# Swaps in an antibody Fv against a KTSC domain-containing protein

The target is a KTSC domain-containing protein from a Lentisphaerota bacterium.

Target sequence: MHPVESSLIAKAGYDAETQTLAIQLVNSSDVYNYQGVPQDIYDGFLAAESKGSYYVSTIKAKYPALKSE

Starting Fv, with heavy chain (HC) and light chain (LC) each numbered sequentially: VH: QVQLVQSGAEVKKPGASVKVSCKASGYTFTNAQISWVRQAPGQGIEWMGWIFLDDGLTNYAQKVQGRVTMTTDRSTSTAYMDLRSLRSDDTAVYYCARYSDRYDDDSKNLIAKQVWGQGTTVTVSS VL: DVVMTQSPLSLPVTLGQPASISCRSSQSLLEPDLGNDLNWFQQRPGQSPRRLIYKGSTRDSGVPDRFSGSGSGTDFTLKISRVEAEDVGFYYCMQDYQTPYTFGGGTKVEIK

Modelled complex:
């Protein structure tokens, strides 16, 4: 997982083989592992001007997550 | 101002299909979810599923899984809900609703906007 | 599925008096960084539903301040501080924490 520049998101990581996008928010030690996330969605997240806004509108809204710590 | 205008009322026989349309006007038809719900006469509200306008990703309620198909036509800014193998208990008012969630970095707040169609009455009777 | 239980089912109120509607979910709706995924809807007779409250306590645009939402986790309340004639209708809670999204059974508010 890598740090990202965002007011909402602290870290993100992507595994293309499992299509799993891991997200950690700034005020939580929990990691949300979003399932079935296509590569082009992750690429859009990386390129977004606001990663927090992209996360809420596109990742969180579309894909189920498994929580881990 | 965004409006969602739905197709007119339908009367169907059991076993038939119905396709309800939901046309967006006054707004771009991108990066938003269209949810479909229904309300049987004198009953509460039941969620049927959603479709995302940008890529067509869908999620259907288990109760209607296998009988429902949701689609979009970006050229006409229209979402569709097709319900097959109709039964009398599918008699309801069907609503579309447009959701858009946005996180505002400056205020650090979630902003959620929602617009509803006027409803489409579908009556299934023999 | 997340079960949403509303009470009361019927709520006769006197004009100008407060009203309170309860909603309970079968599991927590709290997202620690983003709040509670609990919504309140109003449906006036013959109309489409209208969202009043989202995220448990945030009033939607154009909703009068006599409507307020409170609670967290599994227990939520919608309050109308002074009921007006236009408030007659059905009220529903709804969770958008996980699919399938589910609604409470509804509460009919009517003037006695």
């Amino acid at each position: 997982m890598h740090p990202v520049e965002s007011s909402l998101i602290a870290k993100a990581g992507y595994d293309a083989e499992t299509q799993t996008l891991a997200i950690q928010l700034v005020n939580s030690s929990d990691v949300y592992n979003y399932q079935g996330v296509p590569q082009d969605i992750y690429d859009g997240f990386l390129a977004a001007e606001s990663k927090g806004s992209y996360y809420v509108s596109t990742i969180k809204a579309k894909y189920p997550a498994l929580k881990s710590e | 101002q965004v409006q969602l205008v739905q197709s007119g009322a339908e009367v169907k026989k059991p076993g038939a299909s119905v396709k309800v349309s939901c046309k967006a006007s006054g707004y771009t038809f991108t990066n938003a979810q269209i949810s479909w719900v229904r309300q049987a006469p004198g009953q509460g509200i039941e969620w049927m599923g959603w479709i995302f306008l940008d890529d067509g990703l869908t999620n259907y309620a288990q109760k209607v899984q296998g009988r429902v198909t949701m689609t979009t036509d970006r050229s006409t800014s229209t979402a569709y809900m097709d319900l097959r193998s109709l039964r009398s208990d599918d008699t309801a008012v069907y609503y579309c609703a447009r959701y858009s969630d946005r996180y505002d970095d400056d205020s650090k707040n979630l902003i959620a906007k929602q617009v509803w169609g006027q409803g489409t009455t579908v009556t299934v009777s023999s | 599925d997340v079960v949403m239980t509303q009470s009361p089912l019927s709520l006769p109120v006197t004009l100008g008096q407060p009203a309170s509607i309860s909603c309970r979910s079968s599991q927590s709706l709290l997202e620690p960084d983003l709040g509670n995924d609990l919504n309140w809807f109003q449906q006036r007779p013959g109309q489409s539903p209208r969202r009043l409250i989202y995220k448990g306590s945030t009033r939607d645009s154009g909703v009068p301040d006599r409507f307020s939402g409170s609670g967290s986790g599994t227990d939520f309340t919608l309050k109308i501080s002074r009921v007006e004639a236009e408030d007659v209708g059905f009220y529903y809670c709804m969770q958008d924490y996980q699919t399938p999204y589910t609604f409470g059974g509804g509460t009919k508010v009517e003037i006695k």

Every structure and outcome here is a prediction, and none rests on a binding measurement.

1. The first swap is HC Tyr103Trp, in CDR-H3. The tyrosine hydrogen-bonds to target Ser7 and lies against Leu8, Gly52 and Val56. Predicted affinity is higher, and this design becomes the parent. Tryptophan keeps the Ser7, Leu8 and Gly52 contacts but trades Val56 for Ser53, where it adds both packing and a backbone hydrogen bond. The larger ring probably fits better between the target's Ser7 loop and the start of its helix.

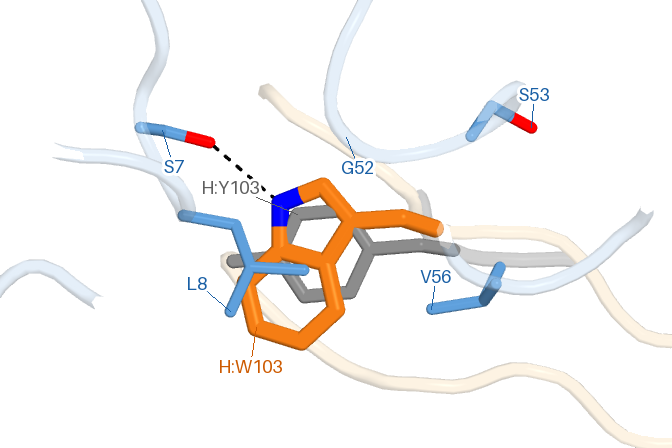
HC Tyr103Trp, with the old side chain gray, the new one orange, and target Ser7, Leu8, Gly52, Ser53 and Val56 blue. Here and below, any dashes link polar atoms that lie close in one sampled model; only those that persist from model to model count as bonds in the text.

2. This round tries HC Leu57Trp + HC Asp105Gln. Leu57, in CDR-H2, rests on target Lys62 and Tyr63, while Asp105, in CDR-H3, hydrogen-bonds to target Ser7 and Ser50. The pair comes out far behind in the prediction and is dropped. The tryptophan keeps only Lys62 and the glutamine only Ser7. HC Trp103 also loses its packing against target Ser53, although HC Asp101 gains target Val56. The lost contacts plausibly add up, but the blame cannot be divided between the swaps.

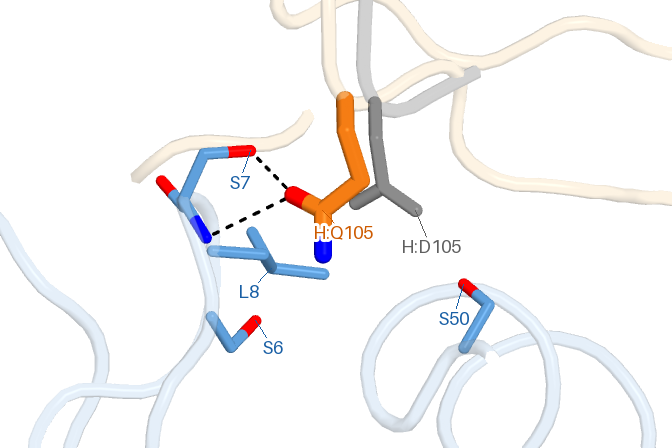
HC Asp105Gln beside target Ser6, Ser7, Leu8 and Ser50.

3. HC Phe52Asn changes a CDR-H2 ring that sits against target Ala61 and Lys62. The modelled interaction gets weaker, so phenylalanine stays. Asparagine still reaches Lys62 but leaves Ala61, and nearby HC Asp54 loses its salt bridge to that lysine. The ring may both cover this end of the helix and hold the lysine where the aspartate can meet it.

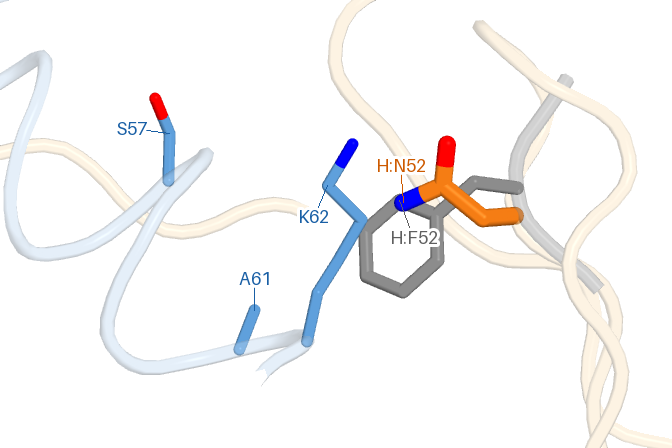
HC Phe52Asn with target Ser57, Ala61 and Lys62.

4. In CDR-L1, LC Glu31Met replaces a glutamate that forms a salt bridge with target Lys60. This design comes out ahead in the prediction and is the new parent. Methionine lies against Lys60 and against Tyr32 on a target strand. Meanwhile LC Asp37 takes up a salt bridge to Lys60, and LC Leu34 reaches target Leu25. The likely benefit is extra nonpolar contact without leaving the lysine's charge unpaired.

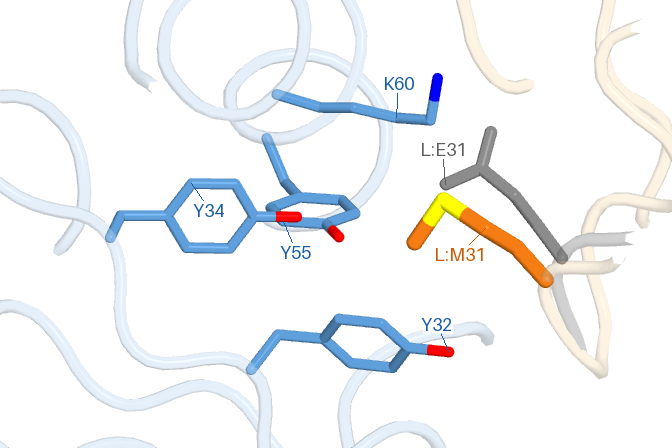
LC Glu31Met among target Tyr32, Tyr34, Tyr55 and Lys60.

5. Next is HC Asp55Trp, at a CDR-H2 aspartate salt-bridged to target Lys62. Predicted affinity is lower, and the parent stands. Tryptophan finds target Ile41 and Tyr54, and its neighbors shift: HC Phe52 moves from target Ala61 to Thr58, and HC Leu57 from target Lys62 to Ile41. HC Asp54 loses its Lys62 salt bridge too. The new packing apparently cannot repay the loss of charge pairing around that lysine.

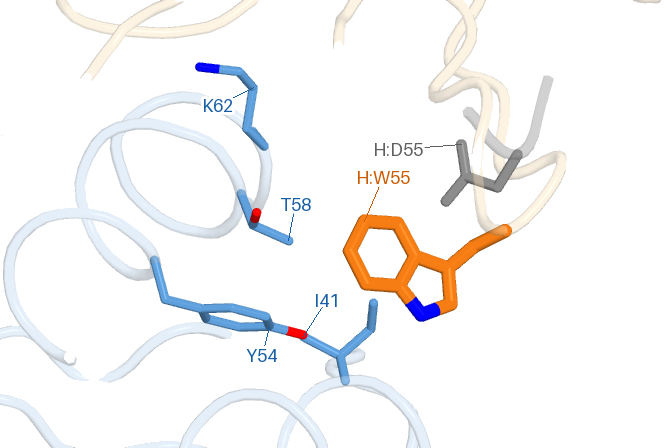
HC Asp55Trp with target Ile41, Tyr54, Thr58 and Lys62.

6. HC Trp103Arg exchanges the tryptophan that hydrogen-bonds to target Ser7 and Ser53 and covers Leu8 and Gly52. The variant falls far behind in the prediction and is discarded. It cannot be placed reliably on the target, so its contacts are unknown. A flexible, charged side chain is presumably a poor substitute for a broad ring on this uncharged patch.

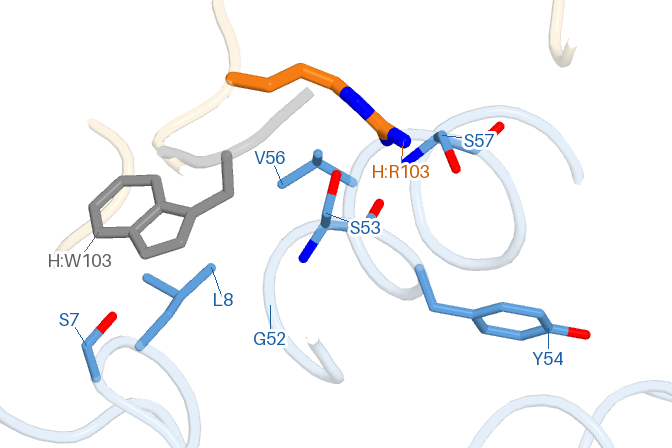
HC Trp103Arg laid onto the parent's pose, with target residues including Ser7, Leu8, Gly52, Ser53 and Val56.

7. HC Trp103Tyr puts the starting residue back where tryptophan touches target Ser7, Leu8, Gly52 and Ser53, now with LC Met31 present. The modelled interaction weakens, and tryptophan is retained. Tyrosine regains Val56 but gives up the packing and backbone hydrogen bond at Ser53. This mirrors round 1 and supports the idea that reaching Ser53 is tryptophan's advantage.

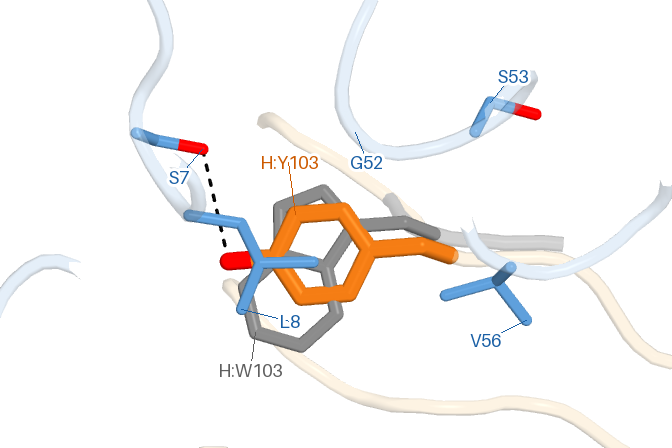
HC Trp103Tyr against target Ser7, Leu8, Gly52, Ser53 and Val56.

8. Two CDR-H3 swaps come together, HC Tyr99Lys + HC Leu110Tyr. Tyr99 has no persistent contact with the target, and Leu110 leans on target Val56. Predicted affinity is higher, and both pass into the parent. Lys99 likewise makes no lasting contact, while Tyr110 stays on Val56, joined by HC Asp101. LC Lys55 is no longer close to target Lys60, and LC Leu34 leaves target Leu25. Better coverage of the valine or less repulsion between the lysines could explain the gain, but neither swap is tested alone.

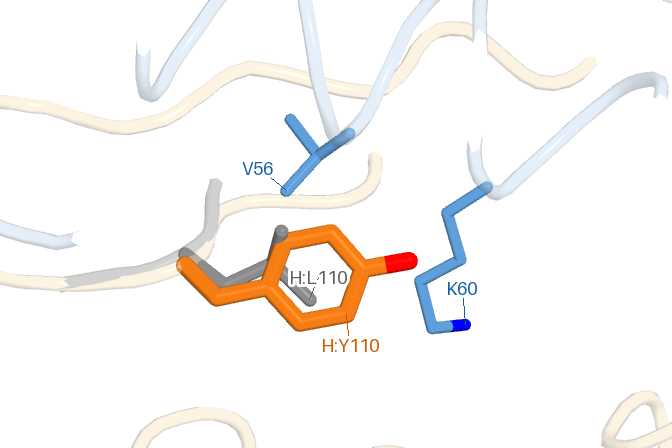
HC Leu110Tyr next to target Val56 and Lys60.

9. LC Asp33Pro alters a CDR-L1 aspartate that touches target Leu25 and Asn27, hydrogen-bonding to the latter's side chain and backbone. Predicted affinity is about the same, and the parent is kept. Proline gives up those bonds and settles against target Leu8, Leu25 and Val26. Among the shifts elsewhere, HC Asp101 and LC Leu34 come off target Val56. Nonpolar contact seems roughly to offset what is lost.

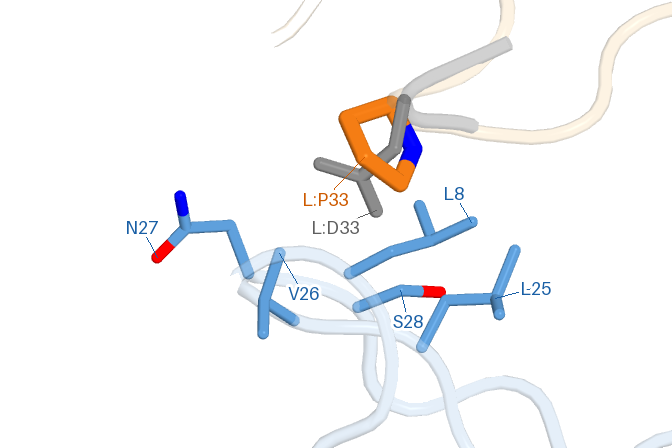
LC Asp33Pro with target Leu8, Leu25, Val26, Asn27 and Ser28.

10. HC Phe29Ser is in CDR-H1, where the phenylalanine does not consistently touch the target. The two designs come out about level in the prediction, so the swap is not taken up. Serine makes no regular contact either, and the position is probably too remote to matter to the interface.

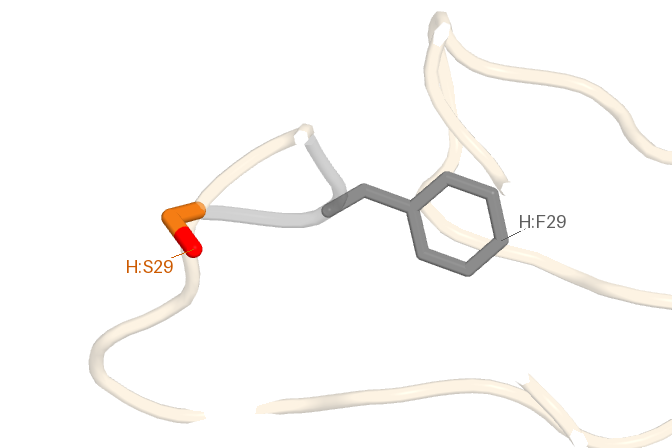
HC Phe29Ser, with the parent laid onto the new pose and no target residue near enough to draw.

11. HC Ser107Thr adds a methyl group to a CDR-H3 serine without a stable target partner. The modelled interaction is essentially unchanged, and serine remains. Threonine finds no partner either, which suggests the methyl has no target surface to cover.

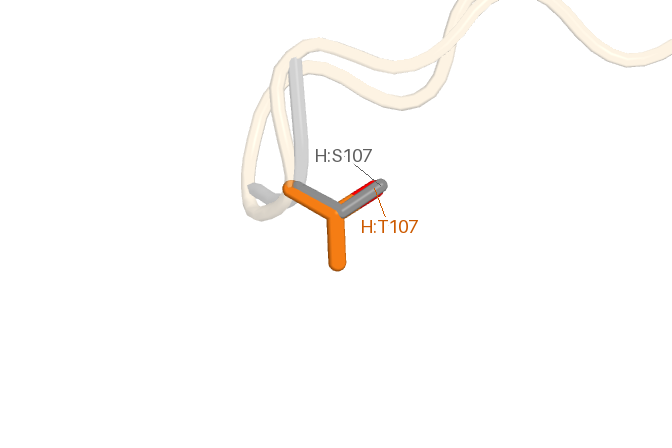
HC Ser107Thr, with no target residue within drawing range.

12. This round combines HC Asp101Val + LC Asp33Pro. The CDR-H3 aspartate rests on target Val56, and the CDR-L1 aspartate engages target Leu25 and Asn27. Predicted affinity is much lower, and neither swap is kept. No dependable bound arrangement emerges to show why. Because the proline alone is neutral in round 9, suspicion falls on the valine or the combination. HC Asp101 may help shape its loop, since its Val56 contact disappears in that round at no net cost.

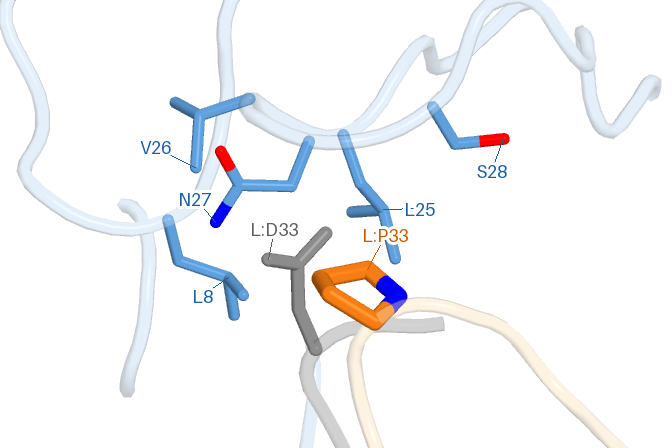
LC Asp33Pro in the variant laid onto the parent's pose, near target Leu8, Leu25, Val26, Asn27 and Ser28.

13. HC Ala112Ser puts a hydroxyl on a CDR-H3 alanine that has no sustained target contact. The prediction hardly moves, and the parent stays. Serine also fails to engage the target, though contacts shuffle elsewhere: HC Trp103 picks up target Val56 as HC Asp101 and LC Leu34 release it. LC Lys55 again approaches target Lys60, hinting that this repulsion is not decisive by itself.

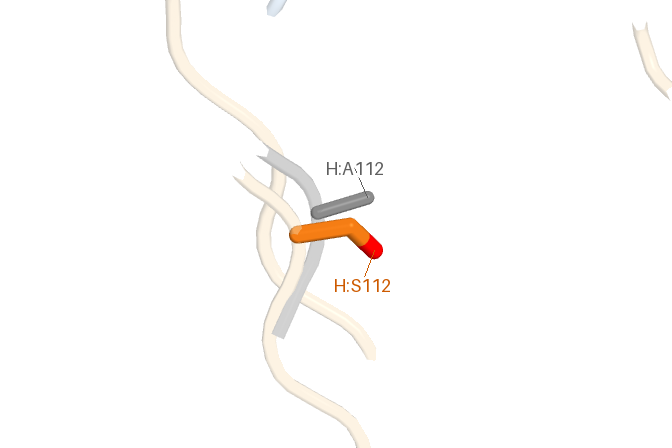
HC Ala112Ser, with no target residue close enough to show.

14. HC Asp55Asn turns the carboxylate paired with target Lys62 into a neutral amide of similar size. The modelled interaction gets much weaker, so aspartate is kept. Asparagine only grazes the lysine. The other contact changes match those tolerated in round 13, which points to the missing salt bridge as the cause. Together with round 5, this argues that the position needs its negative charge.

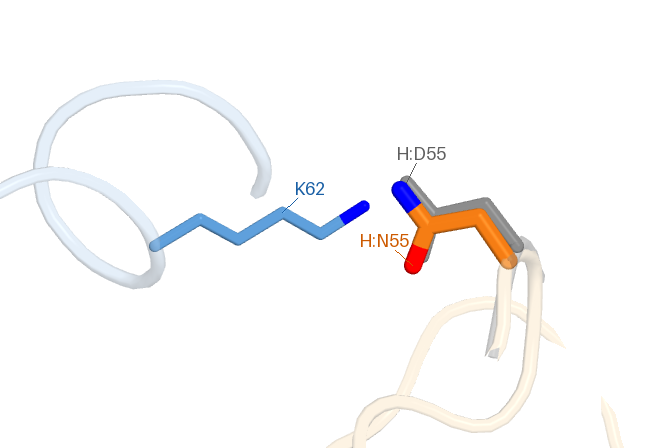
HC Asp55Asn beside target Lys62.

15. LC Leu34Lys changes a CDR-L1 leucine nestled among target Leu8, Val56 and Lys60. The design comes out far behind the parent in the prediction and is set aside. The new lysine holds no lasting target contact, and the Fv adopts a different pose. Placing a positive charge between hydrophobic side chains and beside another lysine is probably too costly for the original arrangement.

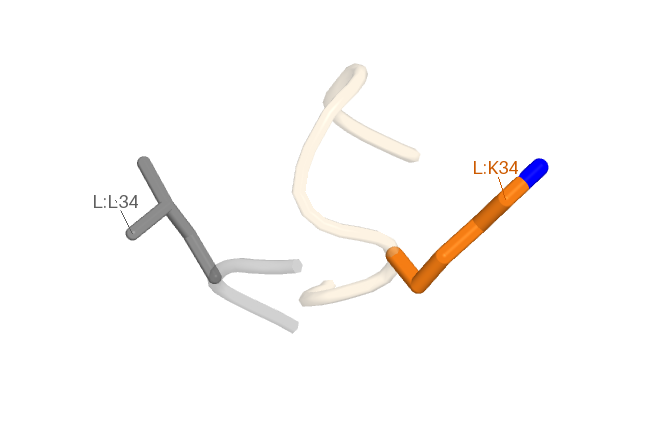
LC Leu34Lys, with the parent laid onto the new pose and no target residue close enough to draw.

16. HC Lys108Arg replaces a CDR-H3 lysine lying against target Ser7. Predicted affinity holds about steady, and lysine stays. Arginine hydrogen-bonds to the Ser7 backbone, while LC Asp33 loses contact with target Leu25. This looks like an even trade, with either long, basic side chain acceptable.

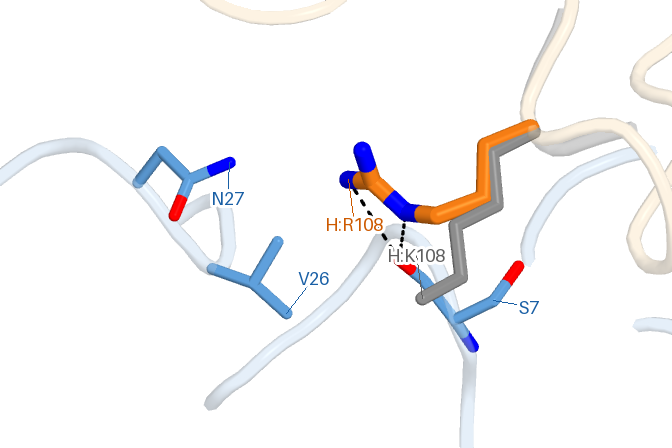
HC Lys108Arg with target Ser7, Val26 and Asn27.

The best design overall is the parent from round 8, carrying HC Tyr99Lys + HC Tyr103Trp + HC Leu110Tyr + LC Glu31Met. It comes out far ahead of the starting Fv in the prediction, and its interface is modelled with confidence.

Final sequence: VH: QVQLVQSGAEVKKPGASVKVSCKASGYTFTNAQISWVRQAPGQGIEWMGWIFLDDGLTNYAQKVQGRVTMTTDRSTSTAYMDLRSLRSDDTAVYYCARKSDRWDDDSKNYIAKQVWGQGTTVTVSS VL: DVVMTQSPLSLPVTLGQPASISCRSSQSLLMPDLGNDLNWFQQRPGQSPRRLIYKGSTRDSGVPDRFSGSGSGTDFTLKISRVEAEDVGFYYCMQDYQTPYTFGGGTKVEIK

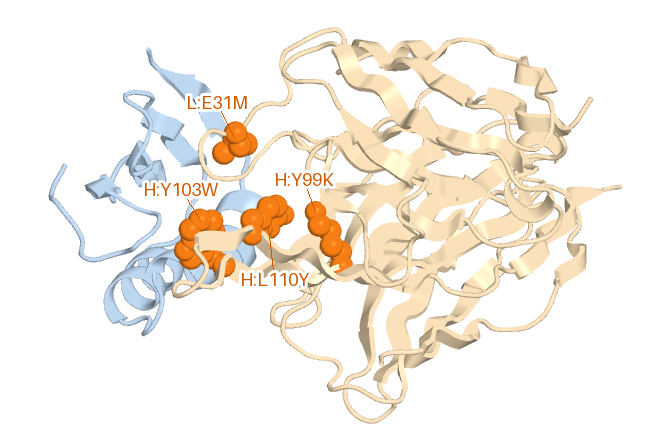
The whole final complex, with the target pale blue, the Fv pale orange and the side chains that differ from the start as orange spheres.

Against this target, the predictions favor giving each of its helical lysines, Lys60 and Lys62, both nonpolar cover and an acidic partner. At Lys62, HC Trp50, Phe52 and Leu57 provide the cover, and HC Asp54 and Asp55 the charge. At Lys60, LC Met31 and Leu34 provide the cover, and LC Asp37 the charge.

They also favor a large aromatic at HC 103, tryptophan over tyrosine, spanning target Ser7, Leu8, Gly52 and Ser53. HC Asp105 adds hydrogen bonds nearby, and HC Tyr110 covers target Val56, though its benefit is seen only together with HC Lys99. LC 33 accepts aspartate or proline, HC 108 accepts lysine or arginine, and the swaps tried at HC 29, 107 and 112 make little difference.

The predictions argue against removing the charge at HC 55 or the ring at HC 52, and against a positive side chain at HC 103 or LC 34. They also disfavor HC Leu57Trp + HC Asp105Gln and HC Asp101Val + LC Asp33Pro.